User: The target is the helix-turn-helix type 11 domain-containing protein from Bacteroidales bacterium Barb6.

Target sequence: MKLLEKLERMHRIHKLIKLEATGTPEEFAERLNLKRRQVYNILNELRDIGADIQYNTVSRTYYYKNDFDMEIRIGKYSR

Starting antibody Fv, with heavy (HC) and light (LC) chains each numbered sequentially: VH: QVQLKQSDAELVKPGASVKISCKASGYNFTKGELHWVKQKPEQGLDWIGYIQPQVGWKKYNEKFKDKVTLTADKSSSTASMHLNSLTSEDSAVYFCKRSYRDSIYWGQGTTLTVSS VL: DILMTQSHKFMSTSVGDRVSITCKASQDISNHFAWYQQKPGRSPKVLIYSTSNRYTGVPDRFTGSGSGTDFTLTISNVQSEDLTDYFCQQTYSGPVTFGVGTKLELK

Here is the predicted structure of the unmutated complex.
């Protein structure tokens, strides 16, 4: 997988967690067109850079327990 | 405080369509999912589906996918459920519901009566 | 779909008694489980979430227990306002599903 593709995927996952709109782990992987393993790996990479990612069984979503945010800009303008 | 205020009760004829609305206040409408639930008397609760207002993701319970269309209007913080081709089987109380973390909020319910 | 079964549609009790309402899931749902109370003409009210956590403002007499497939709501020292409907919910997998409910009534 290309580095840019991975960073774009990570940013998309971040934005959905921030929105508290991922659904269950199965639903999240399905909507992203990824395998569950791929999603878990990206969640762990986000944790490695400071995200406190928890899953809530009531609202059926991953969310940030801390005030985590990130910006990724690629190329000639922000994407 | 979080509030979900639903539209008033509806009395409609078979074959018609209806829109039930759910206006949210006291939280960021674009965060989280807004769910819809049907309750017929003495038949319990049926989950209809949800909409995510920011990205537009929807999921329907298969038994409702041809009956129901979910929409959300971010500018008015209002979610709506459109029911088509109404029959007496659609007579029920319909609730919107939002869960945020461990917090659960239900609308007051909208009674739909389909009668000739 | 995950079927949530409440084996008793009705249960009789007396004020001051201890009663247990059961719910069985058709598959392991871990702790993705909640209990609701509903009074006639009102919206459902969550009592217990994540199997055993009491929701804010719910009296200590309501206790949730169980895991996996077998879940129990126990009401100690039943009060007259507790004589109403109770139903279970799973959020483990879509579609979200509910038990048909158990009506707690005066013996």
């Amino acid at each position: 997988m290309k580095l840019l593709e991975k960073l774009e995927r990570m940013h998309r996952i971040h934005k959905l967690i921030k929105l508290e709109a991922t659904g269950t782990p199965e639903e999240f992987a399905e909507r992203l067109n990824l395998k569950r393993r791929q999603v878990y790996n990206i969640l762990n990479e986000l944790r490695d850079i400071g995200a406190d990612i928890q899953y809530n069984t009531v609202s059926r979503t991953y969310y940030y327990k801390n005030d985590f945010d990130m910006e990724i800009r690629i190329g000639k303008y922000s994407r | 405080q979080v509030q979900l205020k639903q539209s008033d009760a509806e009395l409609v004829k078979p074959g018609a369509s209806v829109k039930i609305s759910c206006k949210a206040s006291g939280y960021n409408f674009t965060k989280g999912e807004l769910h819809w639930v049907k309750q017929k008397p003495e038949q319990g609760l049926d989950w209809i589906g949800y909409i995510q207002p920011q990205v537009g993701w929807k999921k329907y319970n298969e038994k409702f996918k041809d009956k129901v269309t979910l929409t959300a209007d971010k500018s008015s913080s209002t979610a709506s459920m459109h029911l088509n081709s109404l029959t007496s089987e659609d007579s029920a109380v319909y609730f919107c519901k939002r869960s945020y973390r461990d917090s659960i909020y239900w609308g007051q319910g909208t009674t739909l009566t389909v009668s000739s | 779909d995950i079927l949530m079964t409440q084996s008793h549609k009705f249960m009789s009790t007396s004020v001051g008694d201890r009663v247990s309402i059961t719910c069985k899931a058709s598959q392991d749902i871990s702790n993705h489980f909640a209990w609701y109370q509903q009074k006639p003409g009102r919206s459902p009210k969550v009592l217990i979430y994540s199997t055993s956590n009491r929701y804010t403002g719910v009296p200590d007499r309501f206790t949730g227990s169980g895991s996996g497939t077998d879940f129990t709501l126990t009401i100690s020292n039943v009060q007259s306002e507790d004589l109403t409907d109770y139903f279970c919910q799973q959020t483990y997998s879509g579609p979200v599903t509910f038990g048909v409910g158990t009506k707690l009534e005066l013996k």

Every structure and binding verdict here comes from computation, not experiment. What does the first swap, HC Ser99Ala, do?

Advisor: It is predicted to improve binding and gives the new working design. In CDR-H3, serine rests against target Val58 and Ser59, while alanine keeps only Ser59. Serine makes no hydrogen bond to the target, so shedding its hydroxyl may make this spot easier to bury.

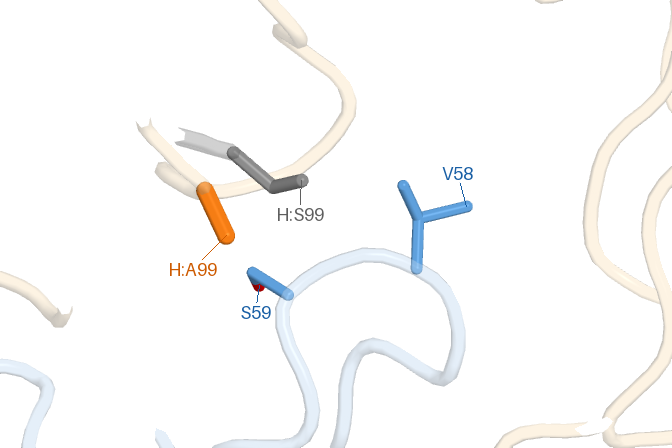
HC Ser99Ala beside target Val58 and Ser59, with the old side chain gray, the new one orange and target residues blue. These views use one predicted model apiece and draw its polar contacts as dashes; the text follows the consensus of the predictions, so the two can differ.

User: What about HC Tyr50Ile?

Advisor: Predicted binding is about the same, so tyrosine stays. In the working design this CDR-H2 ring only grazes target Glu27, Arg31 and Arg60, and isoleucine grazes just Arg31. HC Glu33 gains contact with target Ala21, to no net benefit.

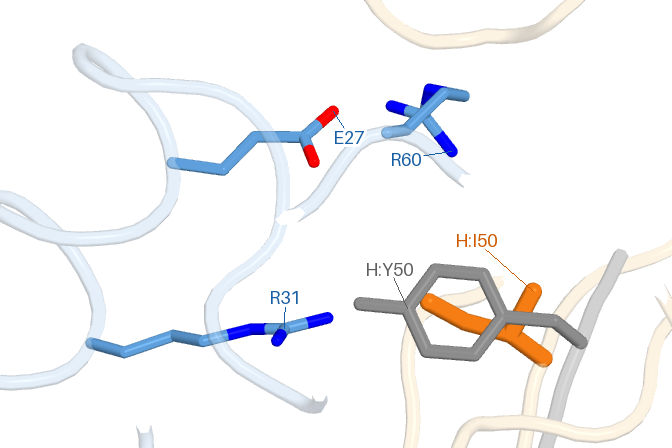
HC Tyr50Ile near target Glu27, Arg31 and Arg60.

User: And HC Tyr50Phe?

Advisor: This also leaves predicted binding level and is not kept. Phenylalanine retains only a faint touch on target Arg60, suggesting that the hydroxyl contributes little at this stage.

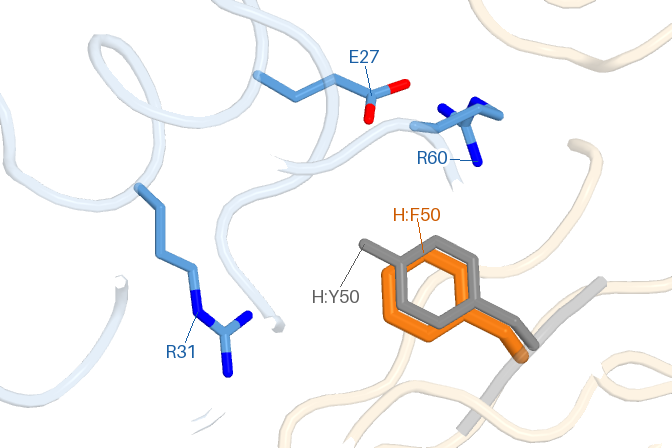
HC Tyr50Phe near target Glu27, Arg31 and Arg60.

User: How does HC Ala99His fare with LC Tyr92Arg?

Advisor: The pair is predicted to impair binding and is dropped. Histidine keeps alanine's contact with target Ser59 and hydrogen-bonds to the Val58 backbone, but LC Val96 loses target Arg60. In CDR-L3, arginine skims target Thr24 as tyrosine does. Histidine's bulk may shift the fit, though either swap could be responsible.

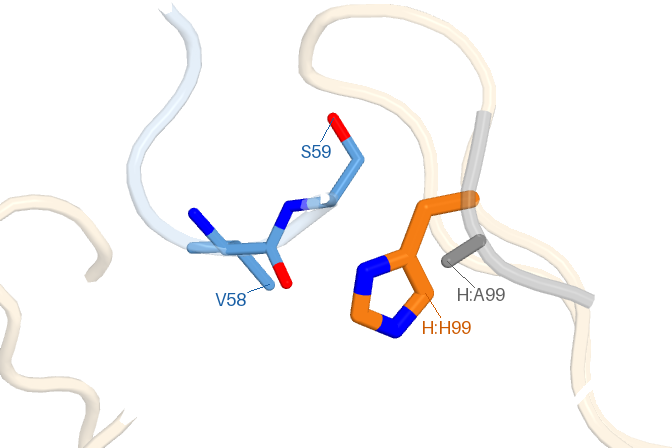
HC Ala99His with target Val58 and Ser59.

User: What happens with HC Asp102Arg?

Advisor: It is predicted to impair binding severely, so aspartate stays. This CDR-H3 residue's hydrogen bond to target Asn56 gives way to glancing contacts with Asn56 and Tyr63. HC Arg101 also loses target Tyr63, and LC Val96 loses target Arg60. A second long, positive side chain beside HC Arg101 may unsettle the loop.

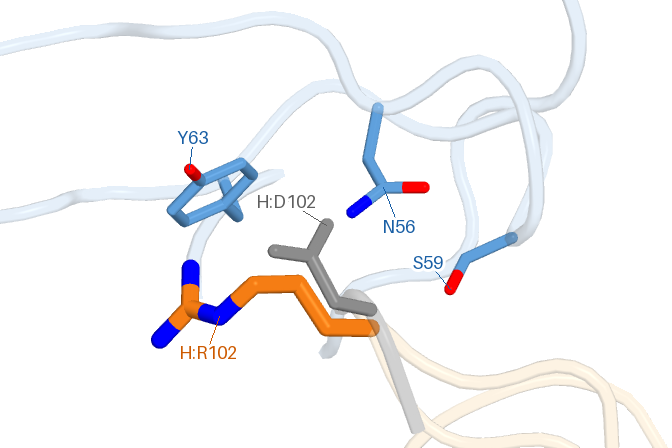
HC Asp102Arg among target Asn56, Ser59 and Tyr63.

User: What does LC Asn31Tyr do?

Advisor: Expected binding hardly moves, and the swap is set aside. Tyrosine turns a marginal CDR-L1 contact with target Thr57 into firmer packing, which apparently adds little.

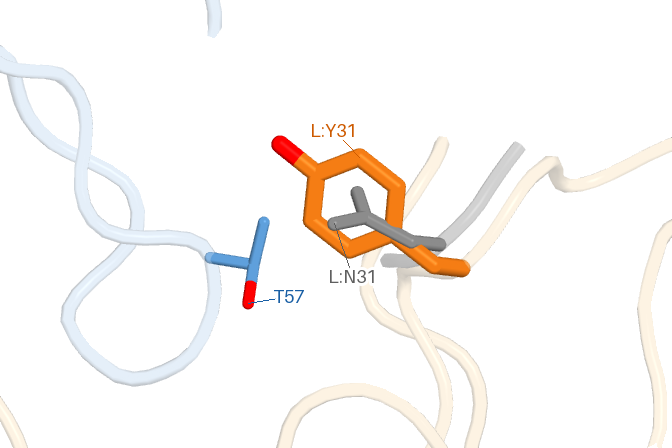
LC Asn31Tyr beside target Thr57.

User: And HC Glu33Lys together with HC Arg101Lys?

Advisor: This round is predicted to impair binding greatly, and neither swap is kept. In the working design, CDR-H1's Glu33 forms a salt bridge with target Arg60, while HC Arg101 bridges to target Glu20 and leans on Tyr63. The variant cannot be placed reliably, so its contacts are unknown. Repulsion between HC Lys33 and target Arg60 is plausible, but the two effects cannot be separated.

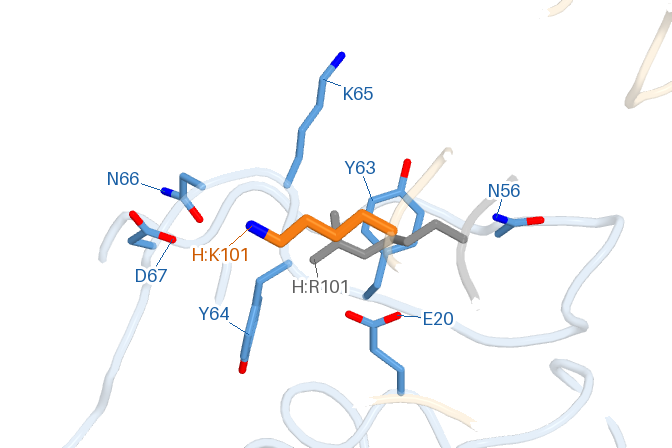
HC Arg101Lys, with target residues including Glu20, Asn56 and Tyr63.

User: What about HC Ala99Ser with HC Asp102Asn?

Advisor: Together they are predicted to impair binding, so the working design stands. Serine contacts target Val58 where alanine contacts Ser59, and asparagine preserves aspartate's hydrogen bond to target Asn56. Undoing the first round probably contributes, while the cost of the lost charge is unclear.

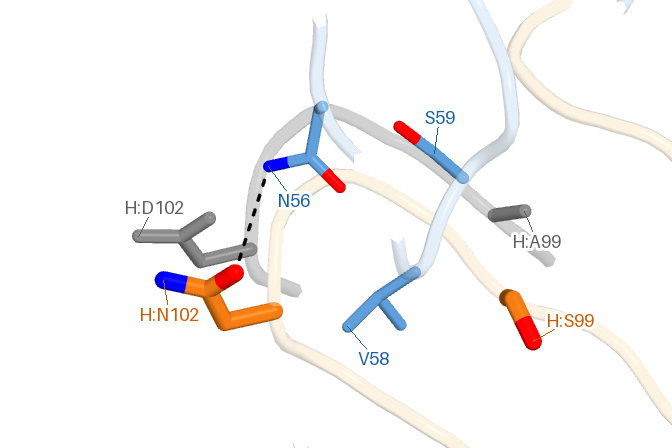
HC Ala99Ser and HC Asp102Asn with target Asn56, Val58 and Ser59.

User: How do HC Trp57Pro and HC Tyr100Lys do?

Advisor: The prediction is impaired binding, and both are dropped. In CDR-H2, tryptophan lies against target Leu16 and Arg31, whereas proline scarcely reaches Arg31. In CDR-H3, lysine keeps tyrosine's packing on target Glu20 and adds a salt bridge. Losing the aromatic surface, or constraining the backbone with proline, may outweigh that bridge.

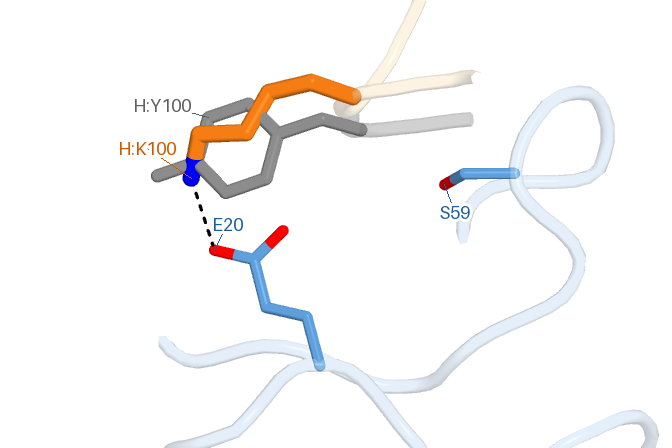
HC Tyr100Lys near target Glu20 and Ser59.

User: And HC Tyr100Val alone?

Advisor: Predicted binding holds steady, and tyrosine remains. Valine gives up target Glu20 and finds no stable partner, but HC Lys31 settles against target Leu19, which may compensate.

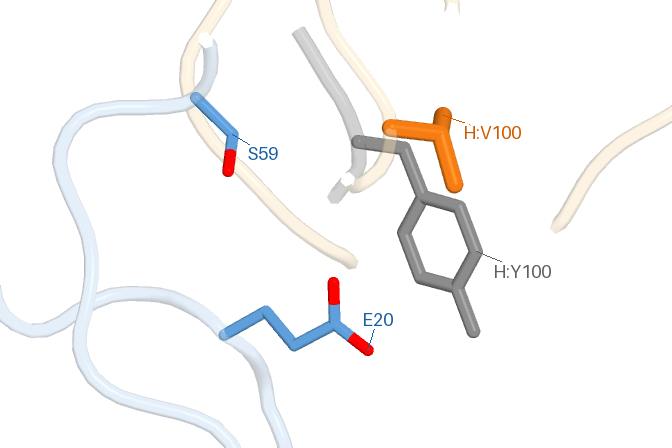
HC Tyr100Val near target Glu20 and Ser59.

User: What comes of HC Trp57Phe with LC Gly94Ala?

Advisor: The pair is predicted to improve binding, and both swaps enter the working design. Phenylalanine keeps target Arg31 but releases Leu16, while CDR-L3's alanine, like glycine, only brushes target Glu27.

HC Glu33 and HC His35 now press against target Arg60, although HC Glu33 also nears the like-charged target Glu27. The backbone hydrogen bond from HC Gly32 to target Leu19 disappears, as do the contacts of HC Ala99 with target Ser59 and LC Val96 with target Arg60. The smaller ring may let the antibody reseat, but this round alone cannot assign credit.

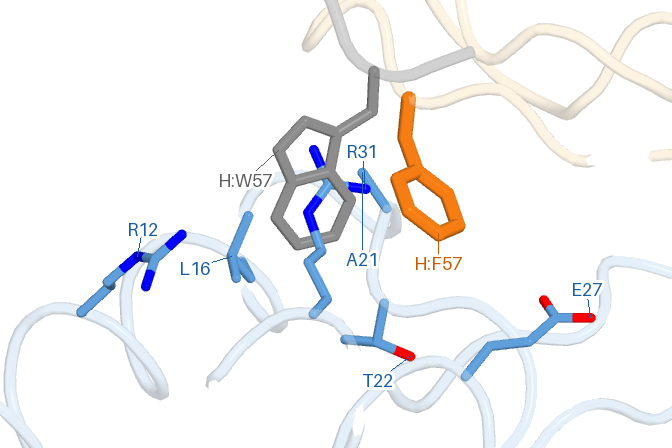
HC Trp57Phe, with target residues including Leu16, Glu27 and Arg31.

User: What about HC Val55Leu plus HC Tyr100Asn?

Advisor: They are predicted to impair binding and are not kept. Leucine moves a CDR-H2 contact from target Ala21 to Leu19, and asparagine loses tyrosine's hydrogen bond and packing with target Glu20. HC Lys59 gains a salt bridge to target Glu27, but HC Tyr50 loses its hydrogen bond and packing there, and HC Glu33 no longer packs against target Arg60. Either swap could drive the shift.

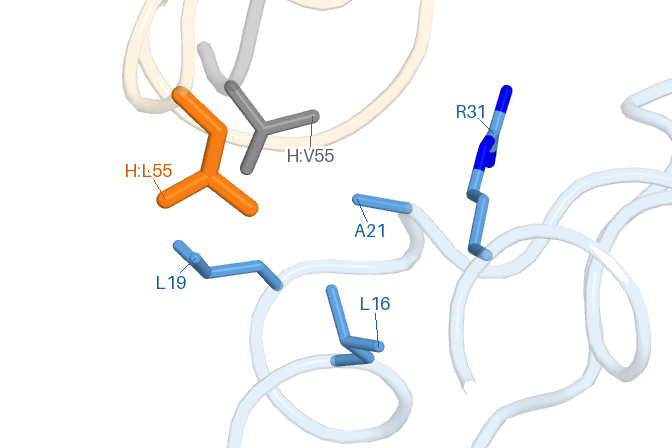
HC Val55Leu among target Leu16, Leu19, Ala21 and Arg31.

User: What does HC Phe57Trp do by itself?

Advisor: It is predicted to impair binding sharply, so phenylalanine stays. Tryptophan adds target Leu16 to the Arg31 contact, and HC Gly32 bonds to target Leu19 again. However, HC Glu33 loses its packing on target Arg60, and HC Tyr50 its hold on target Glu27. With LC Ala94 unchanged, this isolates the value of phenylalanine, whose smaller ring seems to permit those contacts.

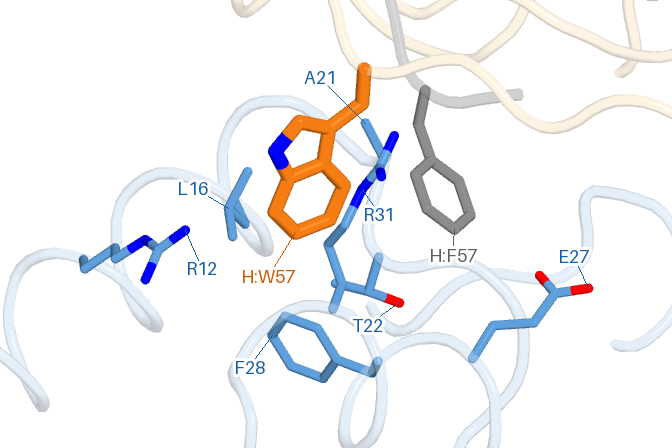
HC Phe57Trp, with target residues including Leu16, Glu27 and Arg31.

User: And LC Ser50Glu with LC Thr91Gly?

Advisor: Heavily impaired binding is predicted, and both are dropped. In CDR-L2, glutamate keeps serine's hydrogen bond to target Thr57 and adds packing. In CDR-L3, threonine grazes target Thr57 and Arg60, while glycine grazes Thr24 and Arg60. These contacts do not explain the loss.

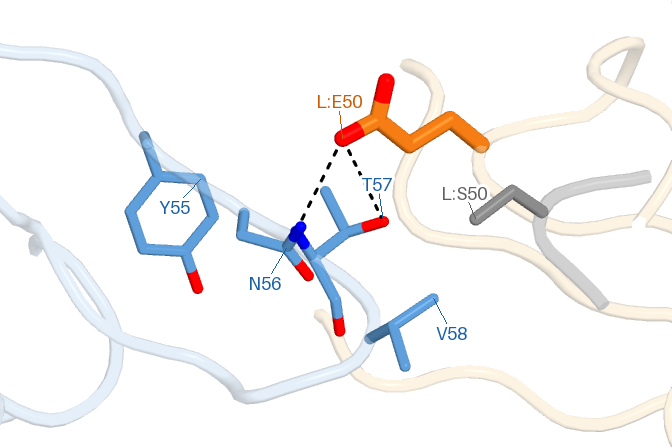
LC Ser50Glu beside target Tyr55, Asn56, Thr57 and Val58.

User: How does HC Val55Leu fare with HC Asp102Asn?

Advisor: This combination is predicted to impair binding and is discarded. Leucine again trades target Ala21 for Leu19. Asparagine hydrogen-bonds to target Asn56, whereas aspartate now has no steady partner. HC Glu33 and HC His35 lose their packing on target Arg60, and HC Tyr50 its bond to target Glu27. Leucine's extra length is a suspect, though it is not tested alone.

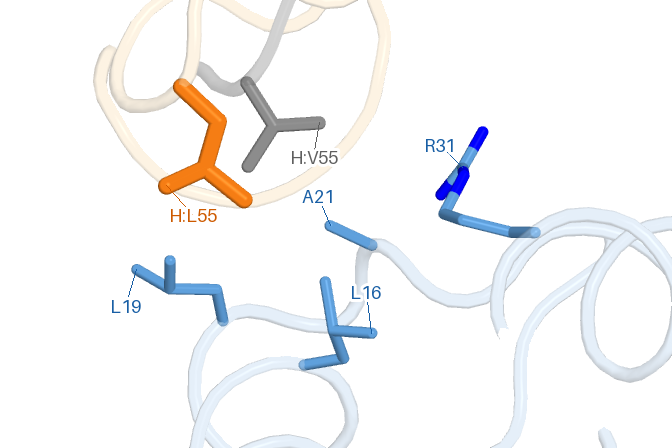
HC Val55Leu with target Leu16, Leu19, Ala21 and Arg31.

User: What about HC Gln52Val and LC Thr91Tyr?

Advisor: They are predicted to impair binding, leaving the working design unchanged. In CDR-H2, valine keeps target Ala21 and adds Leu19. Tyrosine replaces threonine's faint contacts with packing on target Thr57 and Val58 and a backbone hydrogen bond to Arg60. Yet HC Glu33 and HC His35 stop packing on target Arg60, as does HC Tyr50 on target Glu27, so the new contacts may displace more useful ones.

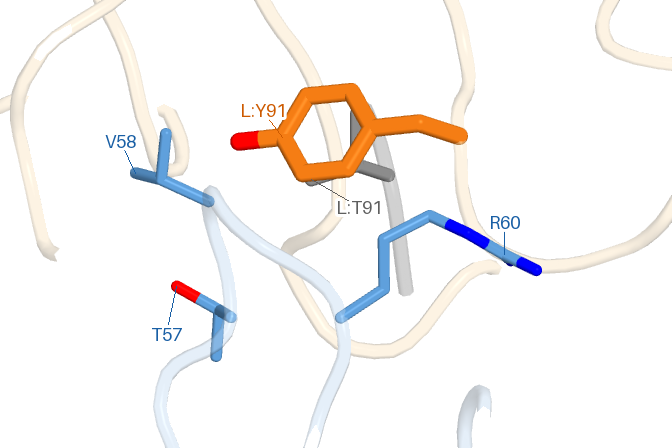
LC Thr91Tyr near target Thr57, Val58 and Arg60.

User: And HC Val55Ile with HC Tyr100Asp?

Advisor: These swaps are predicted to impair binding drastically and are rejected. No dependable pose shows what replaces valine's contact with target Ala21 or tyrosine's hydrogen bond and packing with target Glu20. Aspartate may repel that glutamate, though isoleucine could also contribute.

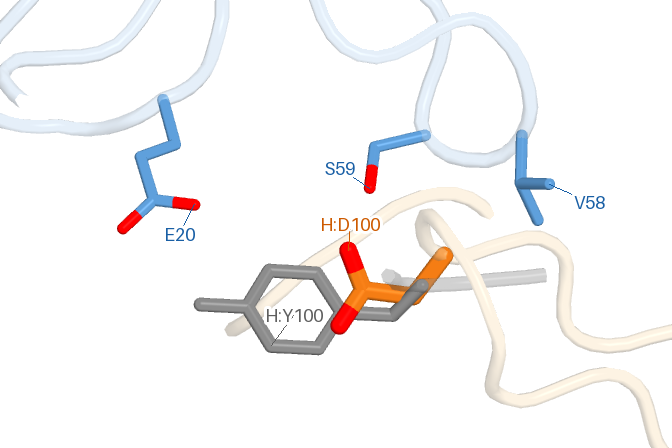
HC Tyr100Asp, laid onto the working design's pose, with target Glu20, Val58 and Ser59.

User: What does HC Tyr100Ala do?

Advisor: It is predicted to impair binding, so tyrosine stays. Alanine only skims target Glu20 and Ser59, giving up the hydrogen bond and packing with Glu20. HC Glu33 gains a salt bridge to target Arg31 but, like HC His35, stops packing on target Arg60. Valine's neutral result comes from a design lacking that hydrogen bond, so tyrosine may matter more in the present fit.

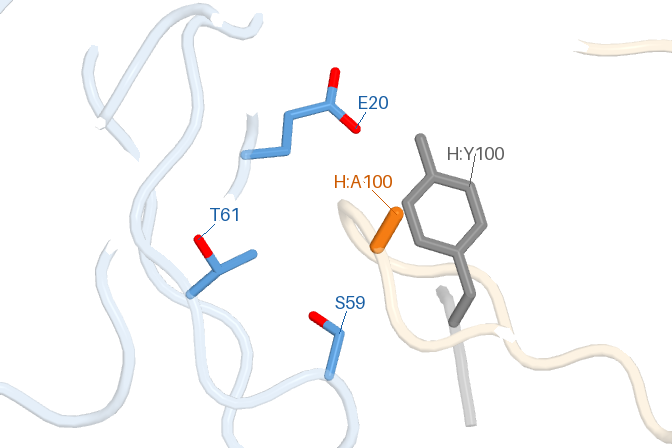
HC Tyr100Ala near target Glu20, Ser59 and Thr61.

User: Which design is best overall?

Advisor: The working design with HC Ser99Ala, HC Trp57Phe and LC Gly94Ala is predicted to improve binding greatly over the start, with moderate confidence in its modelled interface.

Its sequence is: VH: QVQLKQSDAELVKPGASVKISCKASGYNFTKGELHWVKQKPEQGLDWIGYIQPQVGFKKYNEKFKDKVTLTADKSSSTASMHLNSLTSEDSAVYFCKRAYRDSIYWGQGTTLTVSS VL: DILMTQSHKFMSTSVGDRVSITCKASQDISNHFAWYQQKPGRSPKVLIYSTSNRYTGVPDRFTGSGSGTDFTLTISNVQSEDLTDYFCQQTYSAPVTFGVGTKLELK

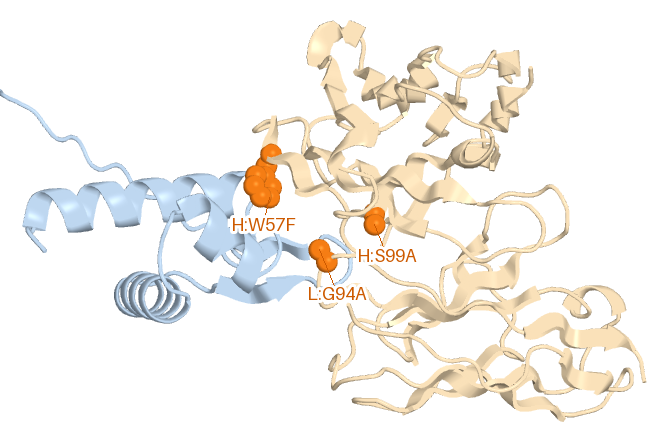
The whole final complex, with the target pale blue, the binder pale orange and side chains that differ from the start as orange spheres.

User: What does this target want from a binder?

Advisor: The predictions most clearly favor a small nonpolar alanine at HC 99, beside target Val58, and, with LC Ala94 present, a compact phenylalanine ring at HC 57 against target Arg31. They favor a fit in which acidic HC Glu33 and HC His35 meet target Arg60, HC Tyr50 hydrogen-bonds to target Glu27, and HC Tyr100 and basic HC Arg101 engage target Glu20. Around these, HC Val55 covers target Ala21, HC Ile104 and LC Tyr49 flank target Val58, and LC His32 and LC Ser50 hold target Thr57.

In the backgrounds tested, they disfavor arginine at HC 102, tryptophan at HC 57 and alanine at HC 100. Paired swaps also cast doubt on enlarging HC 55, changing LC 91, and placing like charges opposite target Arg60 or Glu20. Extra contacts, especially around target Leu19, bring no predicted gain when the heavy chain's packing on target Arg60 is lost.